# Mutants of an antibody Fv against a Xanthocytophaga response regulator

Target, a Xanthocytophaga response regulator or one domain of it: MSSENPFFILVAEDDPDDQDILQILLDTHFPQWHYHIVNNGQLLIDYLSNKTPQPFPVSLVLIDINMPVKDGIETLKSLRTMIEYKYLPVVAFSTSGNKWMEDTFMKAGGNAYLQKPDKLEQMVYVLSQLPELIKKTGNK

Starting Fv, numbered sequentially along each chain: VH: EVQLEESGPELVKPGASVKISCKASGYTYTGRMMNWLRQKPGQGLEWIGWVATRYTLYNEKFKDKATLTADTSSSIVYMHLSSLTSDDNAVYFCTRRSRRRYKVYWGEGTLLTVSS VL: DILMTQTPLSLPVSLGDQASISCRSSQSLQKNGIYTYFEWYLQKPGQSPTLLIYKVSNRFSGVPDRFSGSGSGTDFTLKISRVEAEDLGVYYCFQGWDLRRTFGAGTKLEVK

Predicted complex (target, then binder):
């Protein structure tokens, strides 16, 4: 029936607690969305580079800046060298509001920089804003 | 093998406060999320809340009774119970899940007795 | 909050009988058909609860095959094909669908 692909978020998050919280909230409040969570930036690159068919095209990457192995800015730079993902929306989801890090992320080709909320009840609202960020990236 | 070690039994007077600890050891999972439950004598399990690195969540019934904290430098979590009455007499358990919540570890329980 | 309603609250049996325990949630626990955060626990006298069944129907390691779980959506059932003395105790259903955790009130399985 639907001719449109579902909203599909690829998430890089290394904290197991934050992974569990995101999974539960996405399952509970956004059951129509698809998501996949990987532990670091290298695993995110590996996922996107895999020849195995994905169930749907990835709509948006949500990435924690501070990760082991390959951090969020390194990951973004890698994505921007891949022709298939040159325009893929990439949104930072960080515990800190460091202005320098935000500017560096945006300058490297990031699309938005979101701070993880202080209160858990705000997380659903923050997640609800992600589809609008695709529209703002100028994808014509 | 994961082990959850709770602090020992507590005997306190009405109106007092108590702080119960739960230390995880033998643990390969690095998450800090810990649930707290209580069980009154002869009754079922009540979920009090959970605490993780950045967030806590409480059963509304316990919002003014319990405060959950975690030591960011160790595998120890704490539950502070305030304004104790005999209604708080129970065994208090900490529990933790492993690998997508399929394996659940339980502390041995902390007996709290509020004496008149 | 998601309410978990267990029936019966007390289930007297003769050893060797089949036993059946029901649990109903106040809303669906099914998520995209992939994962259902529904579990069964057994608490024997003087012990901490132990996991019996996870994801509705999967027996935890070491749980005898006389235990089976089934259900979907809001209606879940635990069956014991032949009750043995070691099976006596209180059974709890549990949901972890929401960030909030809910247990049923318990079903005491005891000898007639």
């Amino acid at each position: 029936m639907s001719s449109e692909n579902p909203f599909f978020i690829l998430v890089a998050e290394d904290d197991p607690d934050d992974q569990d919280i995101l999974q539960i909230l996405l399952d509970t409040h956004f059951p129509q969305w698809h998501y996949h969570i990987v532990n670091n930036g290298q695993l995110l690159i590996d996922y996107l580079s895999n020849k195995t068919p994905q169930p749907f095209p990835v709509s948006l990457v949500l990435i924690d800046i501070n990760m082991p192995v390959k951090d969020g800015i390194e990951t973004l730079k890698s994505l921007r060298t891949m022709i298939e993902y040159k325009y893929l929306p990439v949104v930072a989801f960080s515990t800190s509001g460091n202005k320098w890090m935000e500017d560096t992320f945006m300058k490297a080709g990031g699309n938005a920089y979101l701070q993880k909320p202080d209160k858990l009840e705000q997380m659903v609202y923050v997640l609800s804003q992600l589809p609008e960020l695709i529209k703002k990236t100028g994808n014509k | 093998e994961v082990q959850l070690e709770e602090s020992g039994p507590e005997l306190v007077k009405p109106g007092a406060s108590v702080k119960i600890s739960c230390k995880a050891s033998g643990y390969t999972y690095t998450g800090r999320m810990m649930n707290w439950l209580r069980q009154k004598p002869g009754q079922g399990l009540e979920w009090i809340g959970w605490v993780a690195t950045r967030y806590t969540l409480y059963n509304e019934k316990f919002k003014d009774k319990a405060t959950l904290t975690a030591d960011t430098s160790s595998s120890i979590v704490y539950m502070h119970l305030s304004s104790l009455t005999s209604d708080d007499n129970a065994v208090y358990f900490c529990t933790r899940r492993s690998r997508r919540r399929y394996k659940v570890y339980w502390g041995e329980g902390t007996l709290l007795t509020v004496s008149s | 909050d998601i309410l978990m309603t267990q029936t019966p609250l007390s289930l007297p049996v003769s050893l060797g009988d089949q036993a059946s325990i029901s649990c109903r949630s106040s809303q669906s626990l099914q998520k995209n058909g992939i994962y259902t955060y529904f579990e069964w626990y057994l608490q024997k006298p003087g012990q901490s609860p132990t996991l019996l069944i996870y994801k509705v129907s999967n027996r935890f390691s070491g749980v005898p095959d006389r235990f089976s779980g089934s259900g979907s959506g809001t209606d879940f059932t635990l069956k014991i094909s032949r009750v043995e003395a070691e099976d006596l105790g209180v059974y709890y259903c549990f949901q972890g669908w929401d960030l909030r955790r809910t247990f049923g009130a318990g079903t005491k399985l005891e000898v007639k």

All structures and binding changes were computed predictions, not laboratory measurements.

## Light p.Asn32Ala

Light Asn32, in CDR-L1, hydrogen-bonded to the backbone of target Pro31. With p.Asn32Ala, the binder likely ranked far below the current lead, the starting Fv. No reliable pose emerged. Alanine lacks the amide, which may have anchored this loop.

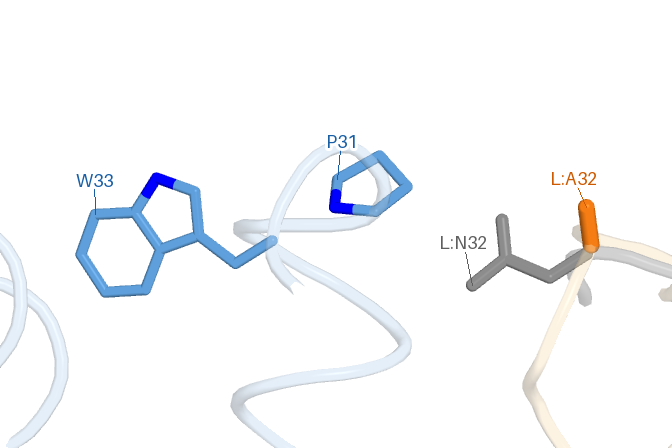
Light p.Asn32Ala, overlaid on the earlier pose near target Pro31 and Trp33, with the old side chain gray, the new one orange and target residues blue. Each close-up shows one of several predicted models, with close polar atoms joined by dashes; a bond that most other predictions lack is treated as absent in the text.

## Heavy p.Arg54Tyr + light p.Lys31Leu + light p.Asp98Trp

Heavy Arg54 (CDR-H2) lay against target Thr95 and Lys116, light Lys31 (CDR-L1) met target Asp27 and Pro31, and light Asp98 (CDR-L3) grazed target Ile24 and Thr28. The combination was predicted to weaken binding greatly. The complex could not be modelled confidently. Losing two positive charges against an acidic surface may have mattered, but the effects were inseparable.

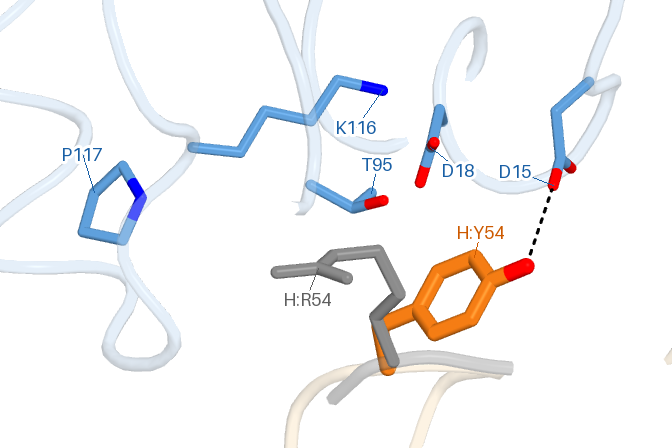
Heavy p.Arg54Tyr with target Asp15, Asp18, Thr95, Lys116 and Pro117.

## Heavy p.Arg54Met

Heavy Arg54, the neighbor of target Thr95 and Lys116, was next changed alone. The p.Arg54Met mutant, set against the current lead, was a far weaker predicted binder. Its placement was uncertain. Methionine is long and flexible but uncharged, suggesting that arginine supplied more than packing.

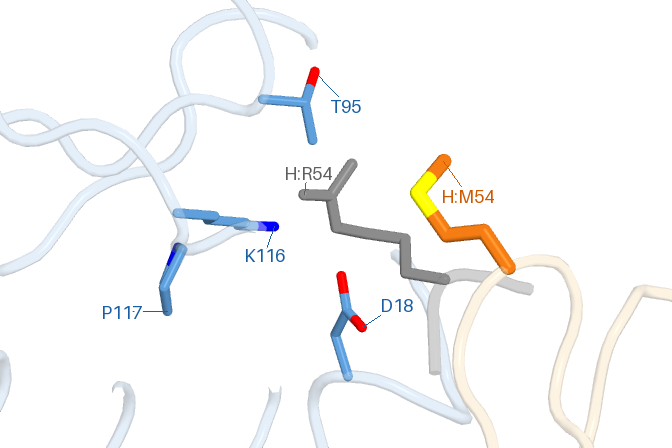
Heavy p.Arg54Met, overlaid on the earlier pose, with target Asp18, Thr95, Lys116 and Pro117.

## Light p.Leu99Glu

Light Leu99, in CDR-L3, touched a hydrophobic patch of target Ile21, Ile24, Leu25 and Leu120. With p.Leu99Glu, the binder likely ranked alongside the current lead, which was retained. Glutamate kept the Leu25 contact and hydrogen-bonded to target His29, while heavy Thr53 gained a backbone hydrogen bond to target Asp17. These bonds perhaps offset the lost packing.

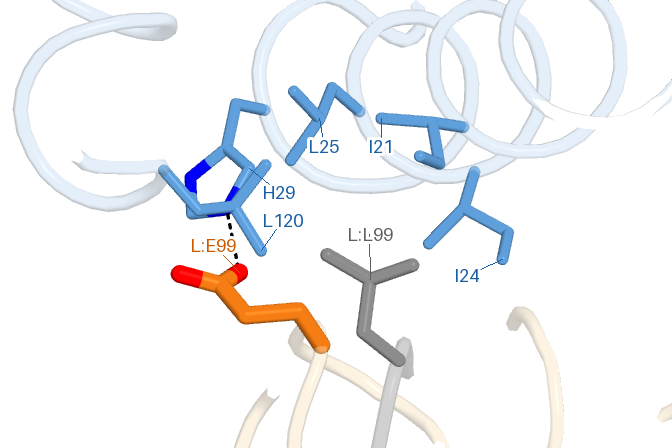
Light p.Leu99Glu with target Ile21, Ile24, Leu25, His29 and Leu120.

## Heavy p.Gly31Leu

Heavy Gly31, in CDR-H1, brushed target Pro16 and Asp17. The mutation had essentially no predicted effect on binding and was not kept. Leucine only skimmed Asp17, apparently finding no pocket. Heavy Arg32 exchanged its backbone bond to Asp17 for a salt bridge with target Asp20, and light Asp98 reached target His29.

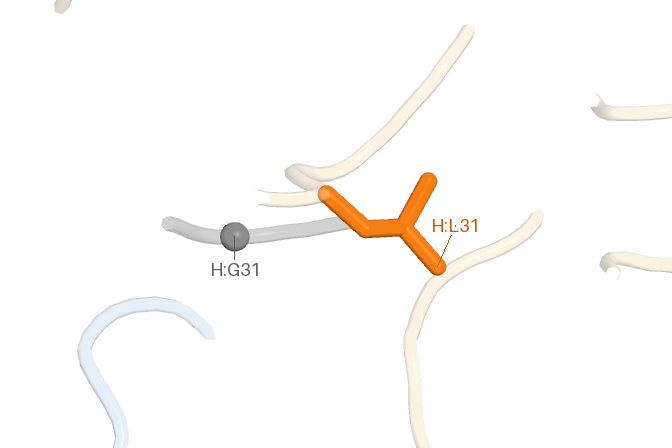
Heavy p.Gly31Leu, with the old binder overlaid on the new pose and no target residue close enough to draw.

## Light p.Tyr35Asn

Light Tyr35, in CDR-L1, had no persistent target contact. The p.Tyr35Asn mutant was a stronger predicted binder than the current lead and replaced it. Asparagine made no lasting contact either, but light Tyr37 now packed against target Asp27, and heavy Thr53 formed a backbone bond to target Asp17. The benefit was probably indirect, perhaps through a resettling of the loop.

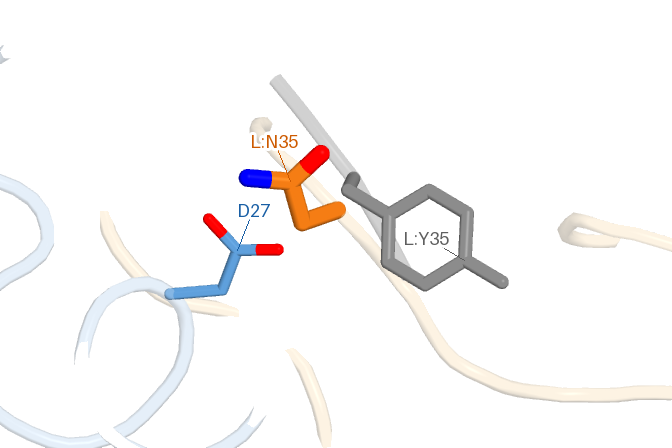
Light p.Tyr35Asn near target Asp27, with the old binder overlaid on the new pose.

## Heavy p.Arg54Asp

In the current lead, heavy Arg54 formed a salt bridge with target Asp18 and touched target Thr95 and the like-charged Lys116. With p.Arg54Asp, the binder likely ranked far lower. No dependable pose was found. Aspartate might have complemented Lys116, but the results with aspartate and methionine suggested that a long, positive side chain near Asp18 mattered more.

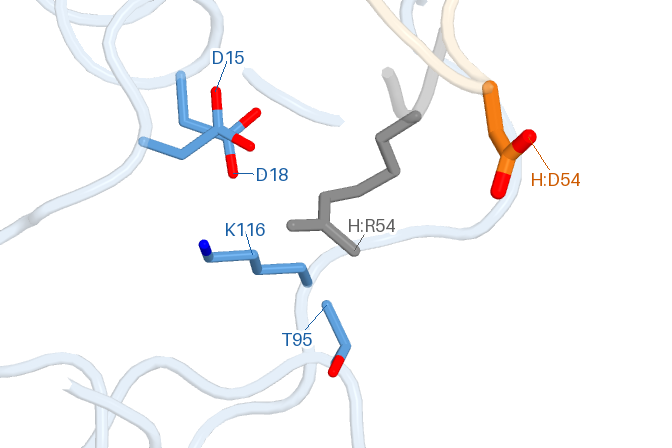
Heavy p.Arg54Asp, overlaid on the earlier pose, with target Asp15, Asp18, Thr95 and Lys116.

## Heavy p.Trp50Tyr

Heavy Trp50, in CDR-H2, rested on target Ile21 and Leu120. The mutation sharply weakened predicted binding relative to the current lead. Tyrosine retained only Leu120, so the larger indole ring was probably needed to span both hydrophobic residues.

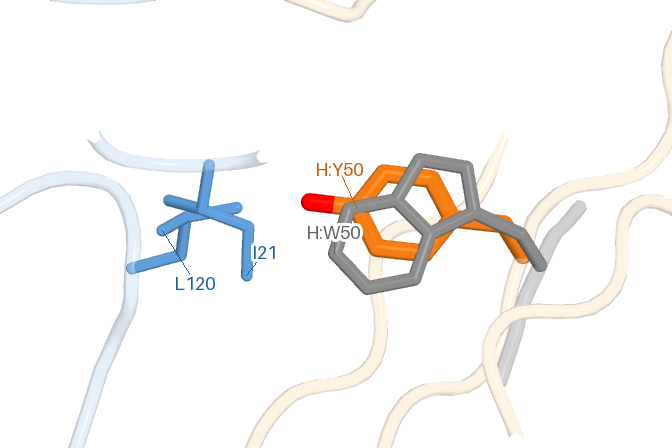
Heavy p.Trp50Tyr with target Ile21 and Leu120.

## Heavy p.Tyr29Ser

Heavy Tyr29, in CDR-H1, made only glancing contact with target Pro16. The p.Tyr29Ser mutant, set against the current lead, was a stronger predicted binder and was carried forward. Serine also just reached Pro16, while heavy Thr53 lost its bond to target Asp17 and heavy Tyr55 left target Ile21. These contacts did not explain the gain.

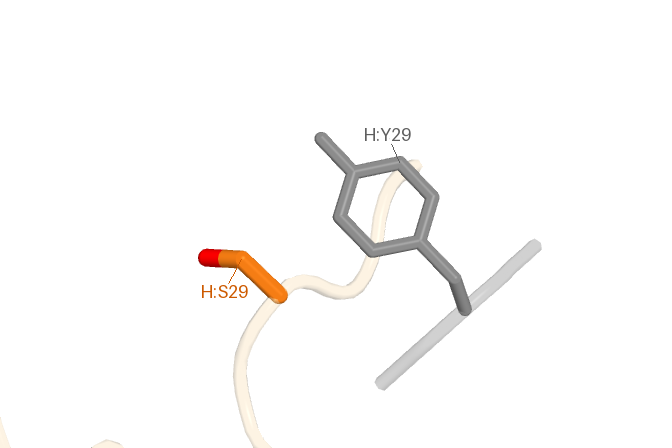
Heavy p.Tyr29Ser, with the old binder overlaid on the new pose and no target residue within drawing range.

## Heavy p.Tyr55Gln + heavy p.Arg100Ser + light p.Lys31Glu

Heavy Tyr55 (CDR-H2) hydrogen-bonded to the backbone of target Pro117 and lay against target Lys119, Leu120 and Met123. Heavy Arg100 (CDR-H3) grazed target Asn39, and light Lys31 touched target Pro31. With these mutations, the binder likely ranked far below the current lead.

Gln55 kept only Leu120, while Ser100 and Glu31 had no stable contacts. Heavy Arg99 left target Asp20, although heavy Thr53 regained its bond to target Asp17. Losing the tyrosine's broad footprint was a plausible cause, as was adding negative charge, but neither was isolated.

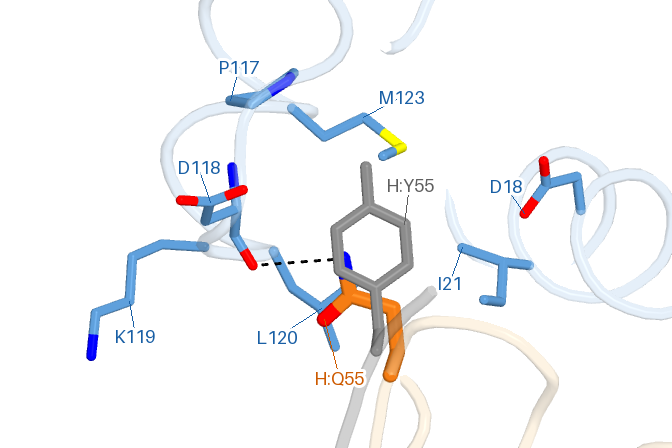
Heavy p.Tyr55Gln with target Asp18, Ile21, Pro117, Asp118, Lys119, Leu120 and Met123.

## Light p.Ile34Gly + light p.Asp98Thr + light p.Arg101Pro

Light Ile34 (CDR-L1) contacted target Asp27 and Pro31. In CDR-L3, Asp98 brushed target Ile24 and Arg101 made no sustained contact. Together, the mutations improved predicted binding, and this mutant became the current lead.

Gly34 and Pro101 stayed clear of the target, and Thr98 still only brushed Ile24. Light Tyr37 lost its Ile24 contact and its hydrogen bond to Asp27. Heavy Arg99 instead formed a salt bridge with Asp27 and traded packing on target Asp20 for a backbone hydrogen bond, while heavy Arg100 settled against target Gln19. The changes may have let CDR-H3 engage this helix more fully, though no single mutation could be credited.

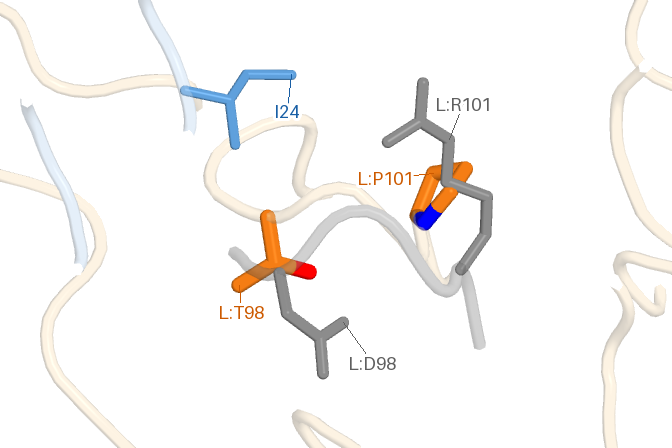
Light p.Asp98Thr and p.Arg101Pro with target Ile24.

## Heavy p.Arg100His + light p.Trp97His + light p.Leu99Phe

Heavy Arg100 now hydrogen-bonded to target Gln19, made a backbone bond with target Asp20, and packed against both, as well as target Gln23 and Ile37. In CDR-L3, light Trp97 covered target Asp27 and Thr28, and light Leu99 occupied the hydrophobic patch. This mutant, set against the current lead, was a far weaker predicted binder.

His100 merely skimmed Asp20 and Gln23, and His97 kept only Thr28, whereas Phe99 preserved leucine's contacts. Heavy Tyr55 gained target Ile21, but heavy Trp50 lost it, heavy Leu57 left target Leu120, and heavy Arg99 lost a hydrogen bond to Gln23. The smaller histidines may have lacked reach, although phenylalanine could also have displaced its neighbors.

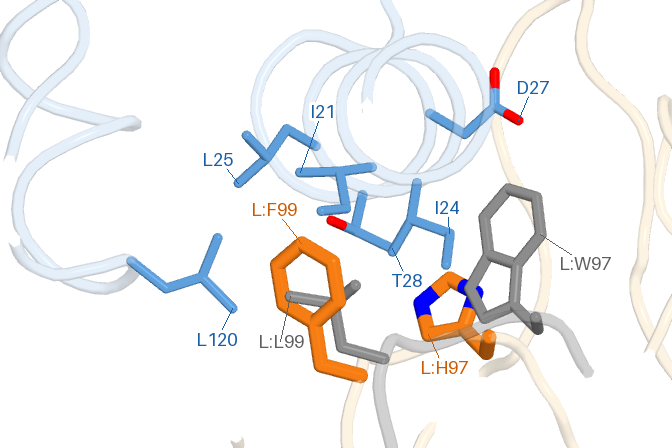
Light p.Leu99Phe and p.Trp97His with target Ile21, Ile24, Leu25, Asp27, Thr28 and Leu120.

## Heavy p.Met33His + heavy p.Ser98His + heavy p.Arg100Lys

Heavy Met33 (CDR-H1) made a backbone bond to target Asp17 and touched target Ile21. In CDR-H3, Ser98 grazed target Asp20, and Arg100 spanned target Gln19, Asp20, Gln23 and Ile37. With these mutations, the binder likely ranked below the current lead.

His33 kept only its backbone bond, His98 had no lasting contact, and Lys100 retained just the Gln19 hydrogen bond. Heavy Arg99 lost its bonds to target Asp20, Gln23 and Asp27. New contacts from heavy Thr53 to target Asp15 and heavy Tyr55 to Ile21 apparently did not compensate. Charge alone may not suffice at position 100, though the other mutations confounded this reading.

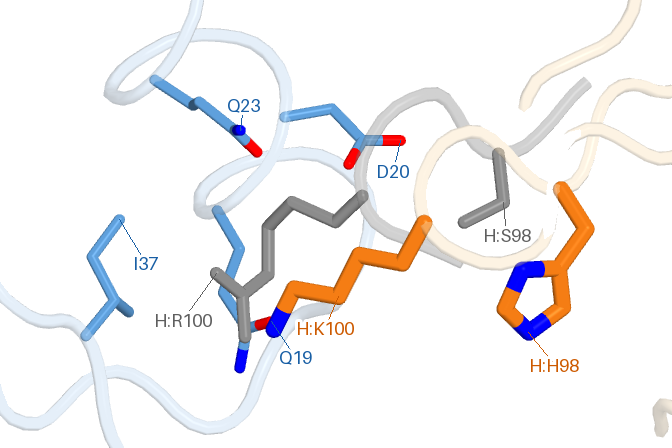
Heavy p.Arg100Lys and p.Ser98His with target Gln19, Asp20, Gln23 and Ile37.

## Heavy p.Arg100Glu

Heavy Arg100, with its contacts to target Gln19, Asp20, Gln23 and Ile37, was then replaced alone. The mutation weakened predicted binding relative to the current lead. Glutamate held none of these contacts, and heavy Arg99 again lost its bonds to target Asp20, Gln23 and Asp27. Arg99 lost bonds with histidine and lysine here too, suggesting that Arg100 helped seat the loop. Repulsion from Asp20 may have added to the cost.

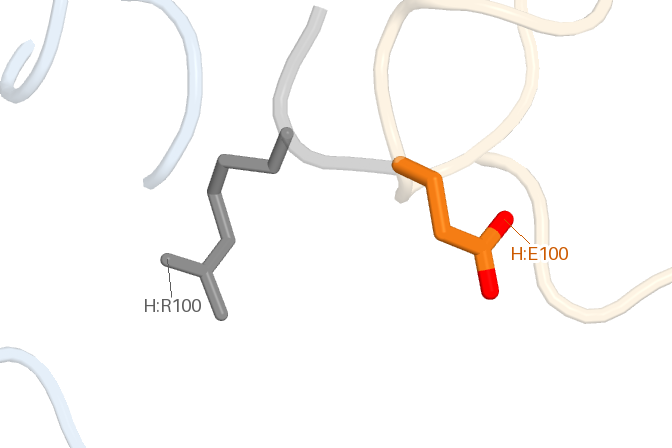
Heavy p.Arg100Glu, with the old binder overlaid on the new pose and no target residue near enough to show.

## Heavy p.Arg101Gln

Heavy Arg101, in CDR-H3, lightly touched target Pro16, Gln19 and Asn39. The p.Arg101Gln mutant was about equivalent to the current lead in predicted binding and was not adopted. Glutamine made no persistent contact, and heavy Arg100 stopped packing against target Asp20 and Gln23. Position 101 appeared peripheral.

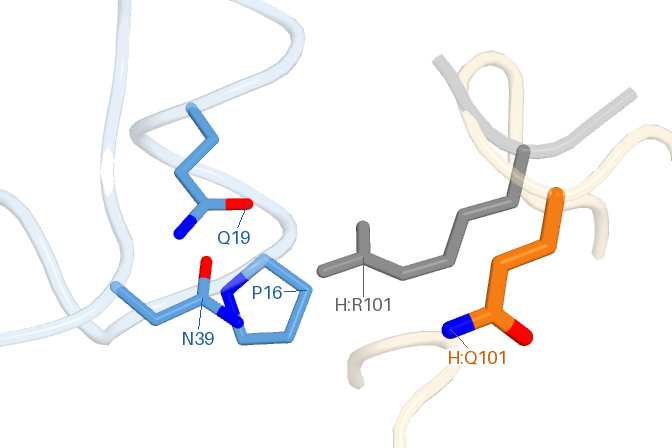
Heavy p.Arg101Gln with target Pro16, Gln19 and Asn39.

## Final design and target preferences

The best design carried heavy p.Tyr29Ser and light p.Ile34Gly + p.Tyr35Asn + p.Asp98Thr + p.Arg101Pro. Its interface was confidently modelled, and its predicted binding far exceeded that of the starting Fv.

Final sequence: VH: EVQLEESGPELVKPGASVKISCKASGYTSTGRMMNWLRQKPGQGLEWIGWVATRYTLYNEKFKDKATLTADTSSSIVYMHLSSLTSDDNAVYFCTRRSRRRYKVYWGEGTLLTVSS VL: DILMTQTPLSLPVSLGDQASISCRSSQSLQKNGGNTYFEWYLQKPGQSPTLLIYKVSNRFSGVPDRFSGSGSGTDFTLKISRVEAEDLGVYYCFQGWTLRPTFGAGTKLEVK

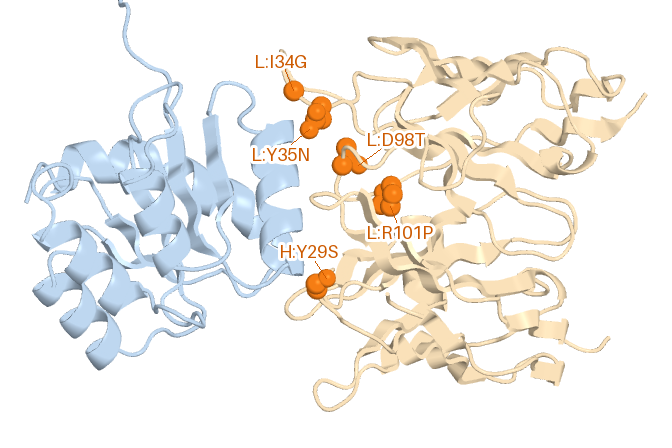
The final complex, with the target pale blue, the binder pale orange and side chains that differ from the start as orange spheres.

The predictions favored arginines facing the target's acidic surface: heavy Arg54 near target Asp18, Thr95 and Lys116, and heavy Arg99 and Arg100 along the helix from Gln19 to Asp27. Light Lys31 also paired with target Asp27, while heavy Arg32 and Met33 held target Asp17 through backbone bonds.

Around target Ile21 and Leu120, they favored large hydrophobic side chains, most clearly heavy Trp50, although light position 99 tolerated glutamate. Heavy Tyr55, against target Pro117 and Lys119 to Met123, and light Trp97, over target Asp27 and Thr28, supplied aromatic contacts but were never mutated alone.

They disfavored replacing heavy Arg54 or Arg100, shrinking heavy Trp50 and, in the starting Fv, removing the light Asn32 amide. Predicted gains came mostly from smaller side chains at the margins, with the central contacts left in place.